User: Which surface does this 81-residue minibinder cover on its target, an archaeal pyridoxamine 5'-phosphate oxidase N-terminal domain-containing protein?

Target: MEVEMSEEIKQMLDENIVYLATSTTEGKPNVVPVGLAHAISDEEVLIVDVLFKKTRRNLEENPQVAISFTDVKRLESYQLKGKAKIFKNGEIFEKAFDIMRKKAEKRKESLGEIENPEISERARRISEMHKRLRPKAAVLITIEEIYSHIPKGVERR

Starting binder: GNEEITEADKELVAEAMFLVGGLELLDIEKKGDVLTVLFIDPDGDKYKATMINKADNIEDIFVEFYQALDDDEADVKEIKN

The predicted pose of the binder on its target:
Amino acid sequence: MEVEMSEEIKQMLDENIVYLATSTTEGKPNVVPVGLAHAISDEEVLIVDVLFKKTRRNLEENPQVAISFTDVKRLESYQLKGKAKIFKNGEIFEKAFDIMRKKAEKRKESLGEIENPEISERARRISEMHKRLRPKAAVLITIEEIYSHIPKGVERR
Amino acid sequence: GNEEITEADKELVAEAMFLVGGLELLDIEKKGDVLTVLFIDPDGDKYKATMINKADNIEDIFVEFYQALDDDEADVKEIKN
């Protein structure tokens, strides 16, 4: 059965912290937050980040992954499961810079909307530091399963 | 240089390290050009990273450090307790 991410899921991926789960081939899990996740199709999520070695090593050994995110404003959470491929060059890797640019521009626009000046300034500084990092690899996840927790009375895929 | 890393700087770096790489900052200290960073990876393993870092503000310090860490250019040792 084919799996398609809804437009709402794609939007929530852009707007929320996304956690990436990987494991060794023996099943030892690892979970890290990723700041740059973006759906590039109905079934594909691109993660563009500077990943510390444990996550990278796991992905090189075991393509099975899950990502999870929660939208606290909607009280919704999702787990997307699939298989990952690592790209260190080529078209997918080059989209990493496009995603970084889009995320940087979105953060600039939203900073004017944050009412707490201390939080807004800290978020801006973190965004600028993150933008200056060059990704070493891009991770493409082909989604195979979607699991959701949605409040009663809300209809969604 | 002789840059002091304030508690506010440490908080900023701690947030950035977590959001960018899932790492927990324990301490960051710069004495002259020598930067030392203590951190925990997602498995709970502790590390000490050391590098020459000549930046004079906390944002540049972080960017140079994290990029060096990702490129395997920092001297990283696991701390065994």

Advisor: It covers a hydrophobic patch formed by target Ile126, Met129, Leu133, Val50 and Phe52, bordered by arginines and lysines. Two binder helices supply most of the contacts. All structures and outcomes here are predicted, and none rests on a binding measurement. Each design is compared with the reference, the best so far, initially the starting binder.

User: Binder Glu59, in helix 2, forms a salt bridge with target Arg125 and touches Met129. Tell me if E59D compromises binding.

Advisor: No, predicted binding is intact. Aspartate keeps both contacts, so the shorter acid apparently suffices. A tie leaves the reference unchanged.

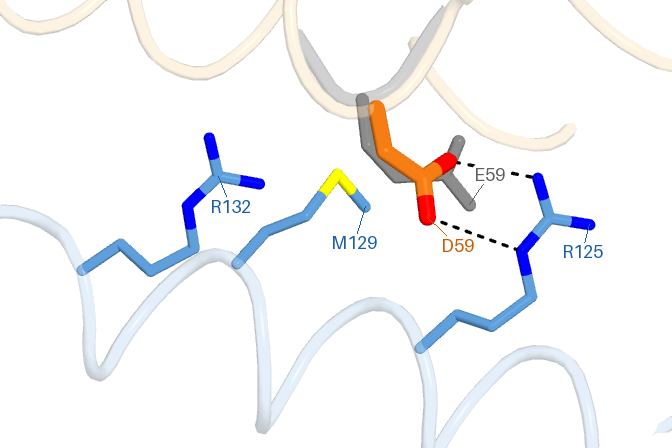
E59D beside target Arg125, Met129 and Arg132, with the old side chain gray, the new one orange and target residues blue. In every panel, a dashed line is a polar contact in that particular model; some don't hold up in repeat predictions, and the text doesn't count them.

User: Binder Phe62, in helix 2, rests on target Met129. What happens to binding with F62L?

Advisor: Predicted binding gets far weaker. No reliable bound arrangement emerges, so it is only an inference that the ring supplies packing that leucine cannot.

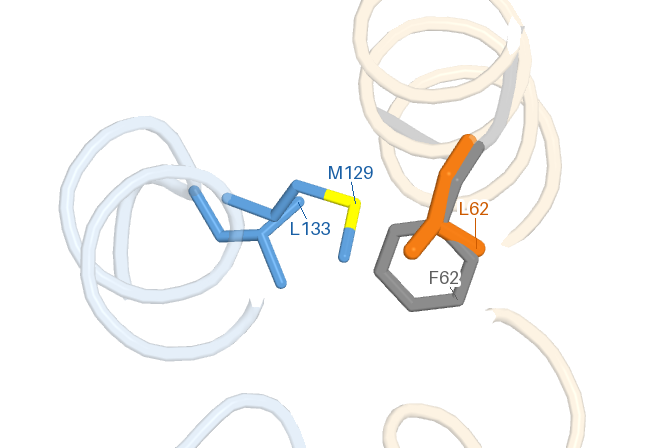
F62L overlaid on the reference pose, near target Met129 and Leu133.

User: Binder Val63 touches target Met129 and Arg132, while binder Gln67 hydrogen-bonds to the target's Arg134 backbone. How does V63F with Q67W stack up against the reference?

Advisor: Behind it, as modelled. Phe63 adds target Leu133 and Trp67 meets Lys136, but the hydrogen bond goes, as does some helix 1 packing. Either mutation could be responsible.

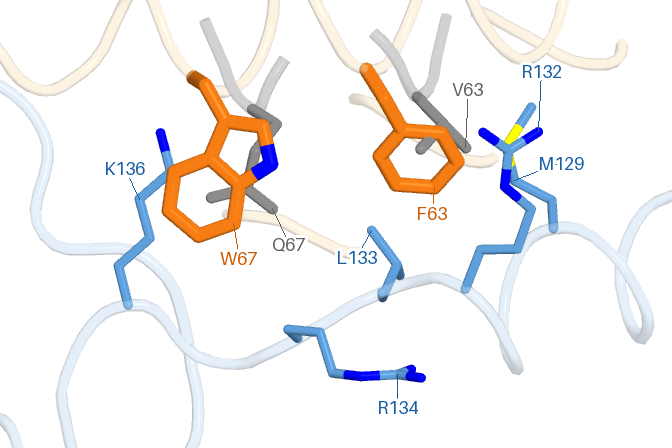
V63F and Q67W with target Met129, Arg132, Leu133, Arg134 and Lys136.

User: Binder Leu69 touches target Phe52. Binder Asp70 contacts target Val50, pairs with Arg56 and makes a backbone hydrogen bond to Lys136. Predict the effect of L69K with D70G on complex formation.

Advisor: It is predicted to be strongly disfavoured, with no dependable pose. Losing a hydrophobic side chain, adding positive charge near a basic surface or loosening helix 2 with glycine could each contribute.

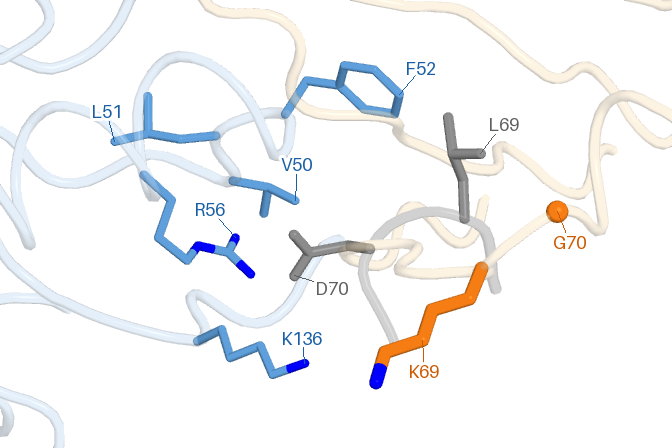
L69K and D70G overlaid on the reference pose, near target Val50, Phe52, Arg56 and Lys136.

User: Binder Leu12, in helix 1, lies against target Arg125, Ile126 and Met129. Say whether L12Y raises binding.

Advisor: It doesn't; it lowers predicted binding. Tyrosine keeps the first two contacts but loses target Met129, as do binder Glu59 and Val63. The ring may be too bulky here.

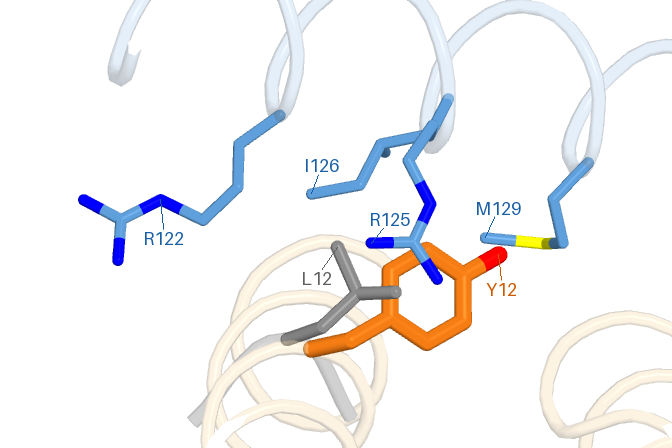
L12Y with target Arg122, Arg125, Ile126 and Met129.

User: I was wondering whether V63W, replacing the valine against target Met129 and Arg132, makes this a weaker binder.

Advisor: Yes, a weaker one in the prediction. Tryptophan retains only target Arg132, and binder Ala16 and Leu19 leave target Ile126. Both designs with an aromatic at 63 lose that packing, which suggests crowding.

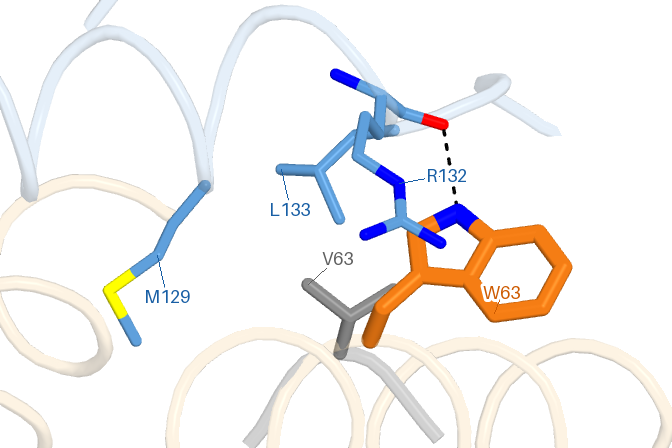
V63W with target Met129, Arg132 and Leu133.

User: Binder Asp9, in helix 1, only grazes target Arg125. Tell me if D9R compromises binding.

Advisor: No, binding is expected to hold. Arginine finds no lasting partner, so this position is probably too peripheral for its charge to matter much.

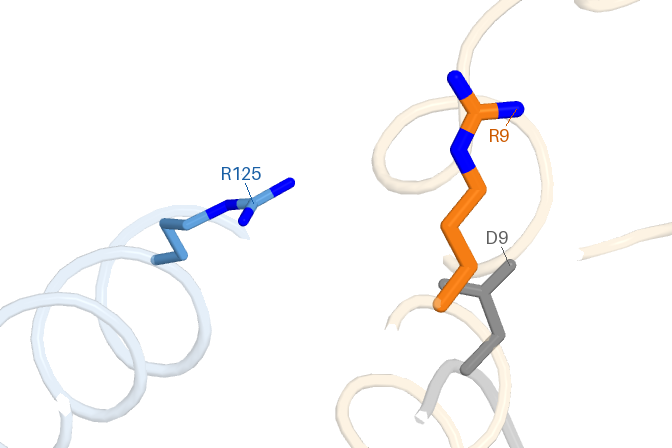
D9R near target Arg125.

User: Binder Phe18, also in helix 1, brushes target Tyr19 and Pro33. What happens if we go with F18M?

Advisor: Nothing really; computed binding is roughly unchanged. Methionine makes no persistent target contact, and the ring seems dispensable.

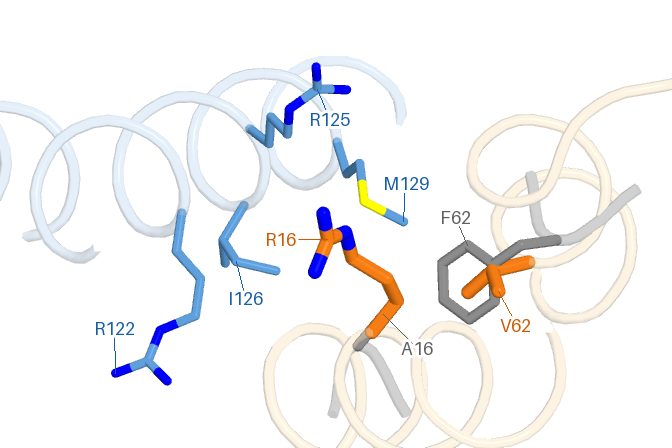
F18M near target Tyr19 and Pro33.

User: Binder Ala16 sits against target Ile126. How does A16R compare with the reference when paired with F62V, which replaces the ring on target Met129?

Advisor: It falls behind in predicted binding. The pose shifts and binder Leu12 loses its packing. Both new side chains touch target Met129, but Arg16 lies near target Arg125. Repulsion and the missing ring are both plausible causes.

User: And A16Y, at that same alanine?

Advisor: Complex formation is predicted to be disfavoured. Tyrosine reaches target Met129, His130 and Leu133, but binder Leu19, Val20 and Val63 each give up a contact. A small residue here probably lets its neighbours settle closer.

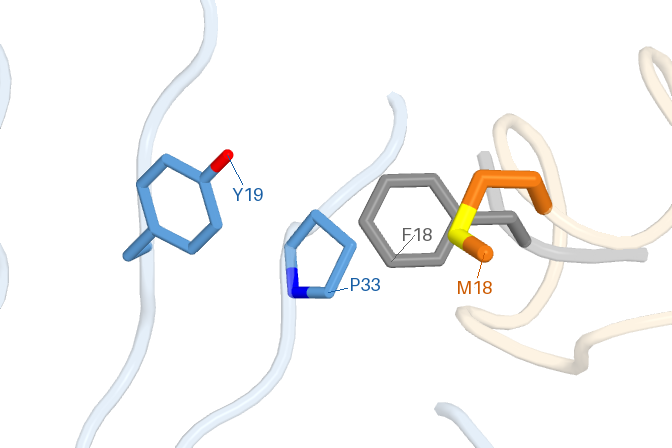
F18M with target Tyr19 and Pro33.



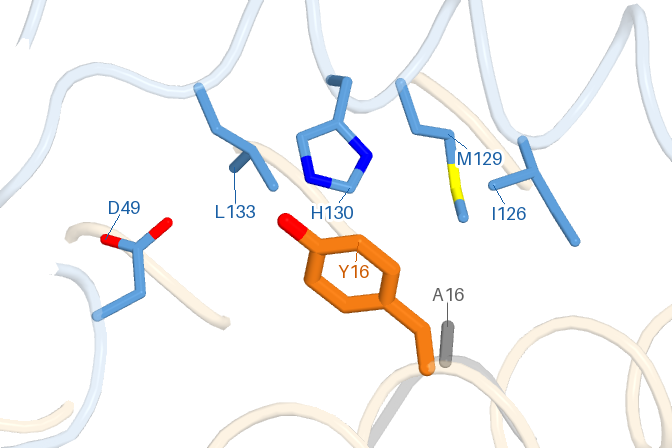
A16Y with target Ile126, Met129, His130 and Leu133.

User: Binder Tyr66, in helix 2, touches target Val50 and Leu133, while binder Phe18 skims Tyr19 and Pro33. Say whether F18Q with Y66M raises binding.

Advisor: It doesn't; predicted binding is flat. Gln18 grazes target Pro33 and Met66 meets Leu51. Packing on target Phe52 decreases, perhaps offset by gains at Val50 and Leu51.

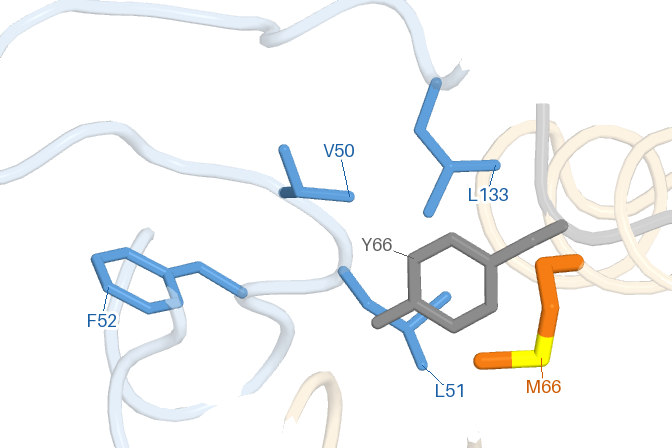
Y66M with target Val50, Leu51, Phe52 and Leu133.

User: Binder Gly21, in a loop, scarcely reaches target Val32. Might G21D make this a weaker binder?

Advisor: Not weaker, just equivalent in the model. Aspartate touches target Phe52, while binder Gln67, Leu69 and Asp70 each lose a contact, apparently an even trade.

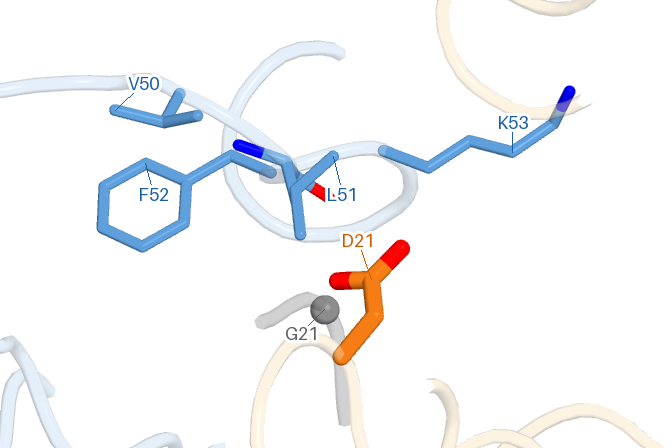
G21D with target Val50, Leu51, Phe52 and Lys53.

User: Binder Val20 contacts target His130 and Leu133, and binder Tyr66 contacts Val50 and Leu133. Tell me if V20F with Y66L compromises binding.

Advisor: No, modelled binding is intact. Phe20 adds target Ile126 and Met129, and Leu66 swaps Val50 for Leu51. Binder Asp70 approaches target Asp49, and that repulsion may cancel any gain.

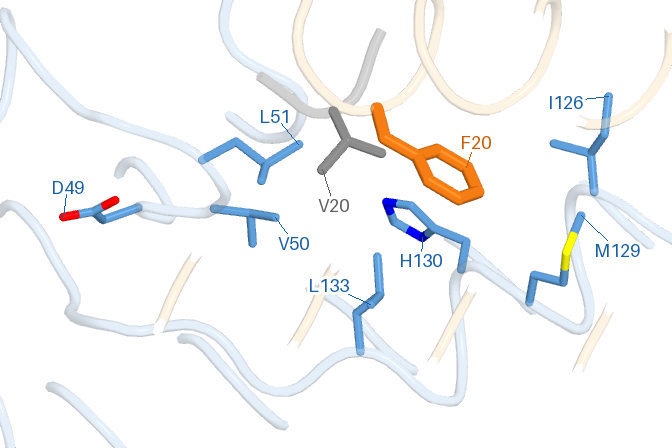
V20F with target Ile126, Met129, His130 and Leu133.

User: Binder Gly22, in the loop after helix 1, just brushes target Pro33. What happens with G22F?

Advisor: Predicted binding improves greatly, and this design becomes the reference. Phenylalanine lies across target Ile17, Pro33, Val34 and Gly35, likely burying surface that glycine leaves open. The pose shifts, bringing binder Leu19 onto target Arg107 and binder Val20 onto target Val50.

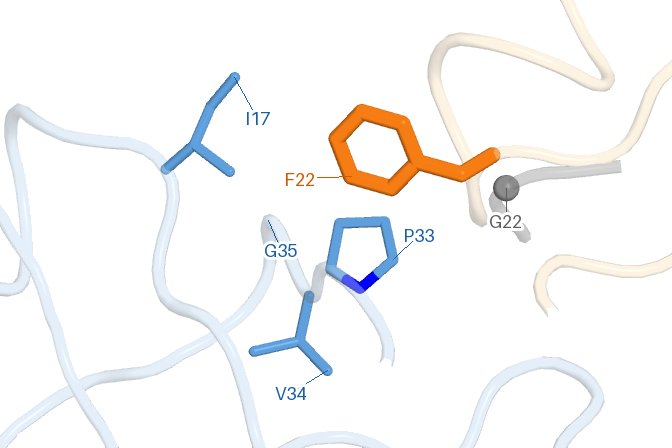
G22F with target Ile17, Pro33, Val34 and Gly35, the old binder overlaid on the new pose.

User: Binder Glu59 pairs with target Arg125 and touches Met129. Binder Leu69 now touches target Leu51 and makes a backbone hydrogen bond to Lys136. How does E59Y with L69D stack up?

Advisor: Far behind the reference in the prediction, without a trustworthy pose. The pair removes a salt bridge and puts charge at a hydrophobic contact; either might explain the drop.

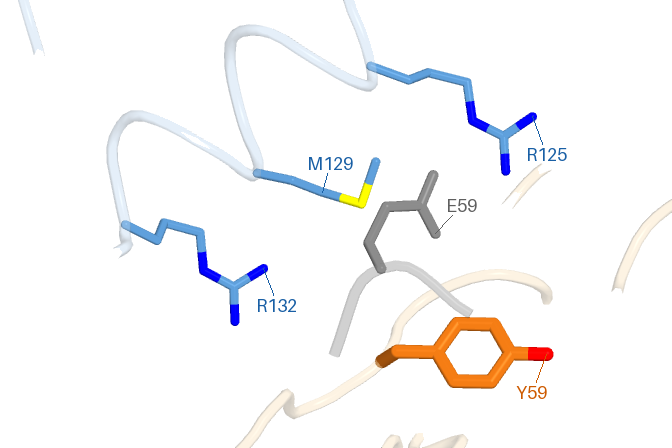
E59Y overlaid on the reference pose, near target Arg125, Met129 and Arg132.

User: Binder Phe39, in strand 2, leans on target Leu51. Predict the outcome of F39Y.

Advisor: Complex formation is predicted to be favoured, so F39Y joins G22F in the reference. Binder Asp70 gains a backbone hydrogen bond to target Lys136, but the tyrosine has no stable target contact, so the contacts don't readily explain the improvement.

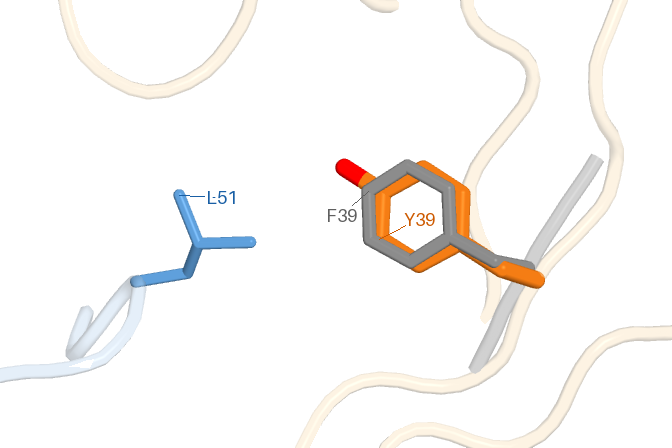
F39Y near target Leu51.

User: Binder Tyr66 now touches target Val50, Leu51 and Leu133. Binder Asp70 touches target Leu51, Pro135 and Lys136, hydrogen-bonding to the last. Say whether Y66M with D70I raises binding.

Advisor: It does in the prediction, and both mutations enter the reference. Met66 keeps target Leu133, while Ile70 covers Val50, Pro135 and Lys136 and retains a backbone hydrogen bond. Isoleucine may suit this nonpolar patch better than an acid, though neither mutation is tested alone.

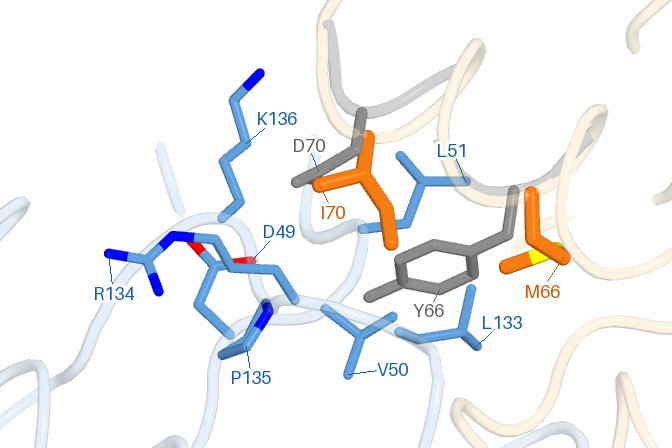
Y66M and D70I with target Val50, Leu51, Leu133, Pro135 and Lys136.

User: Binder Val20 now meets target Val50 and His130, and binder Ile70 meets Val50, Pro135 and Lys136. I was wondering whether V20W with I70M weakens binding.

Advisor: Yes, it is predicted to. Trp20 adds target Met100 and Leu133; Met70 adds Leu51, Leu133 and Arg134 but loses Lys136. Binder Phe22 leaves target Ile17 and binder Leu19 leaves Arg107, so the extra bulk may unseat useful packing.

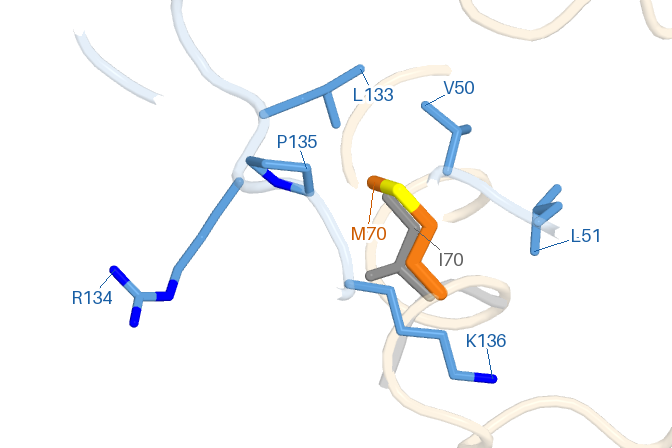
I70M with target Val50, Leu51, Leu133, Arg134, Pro135 and Lys136.

User: Binder Leu69 rests on target Leu51. Tell me if L69M compromises binding.

Advisor: No, predicted binding is intact, and the reference stays. Methionine keeps that contact, probably because it is similarly hydrophobic.

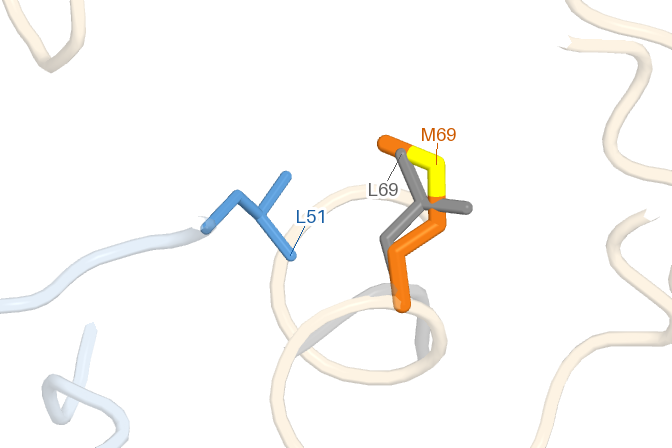
L69M near target Leu51.

User: Which design is best overall, and what does this target want?

Advisor: The design carrying G22F, F39Y, Y66M and D70I ranks far above the start, with a confidently predicted interface.

Its sequence: GNEEITEADKELVAEAMFLVGFLELLDIEKKGDVLTVLYIDPDGDKYKATMINKADNIEDIFVEFMQALIDDEADVKEIKN

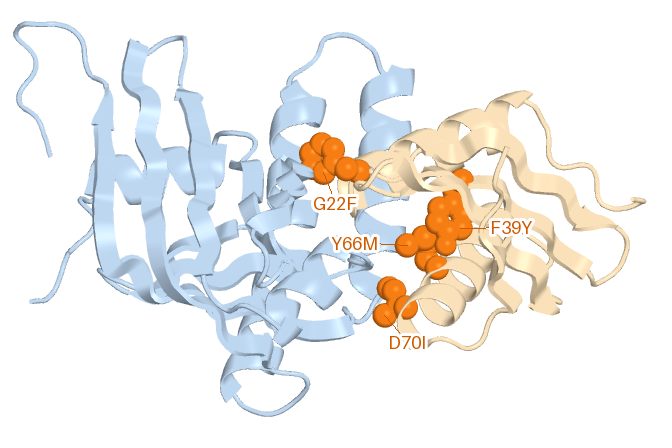
The final complex, target pale blue and binder pale orange, with side chains that differ from the start as orange spheres.

The predictions favour an aromatic ring at binder position 22, against target Ile17 and Pro33 to Gly35. Over the target helix bearing Ile126 and Met129, they favour binder Leu12, a small Ala16, compact Val20 and Val63, and the ring of Phe62. Hydrophobic binder residues at 66, 69 and 70 suit target Val50, Leu51, Leu133 and Pro135, and tyrosine is preferred at 39 for unclear reasons. Binder acids such as Glu15, Glu59 and Asp60 complement the basic rim, while positions 9, 18 and 21 tolerate the mutations tried.

The predictions argue against large aromatics at binder positions 12, 16 and 63, and against shrinking Phe62. On the evidence of paired mutations only, they also discourage charge at 69, glycine at 70, losing the acid at 59, and combining Trp20 with Met70.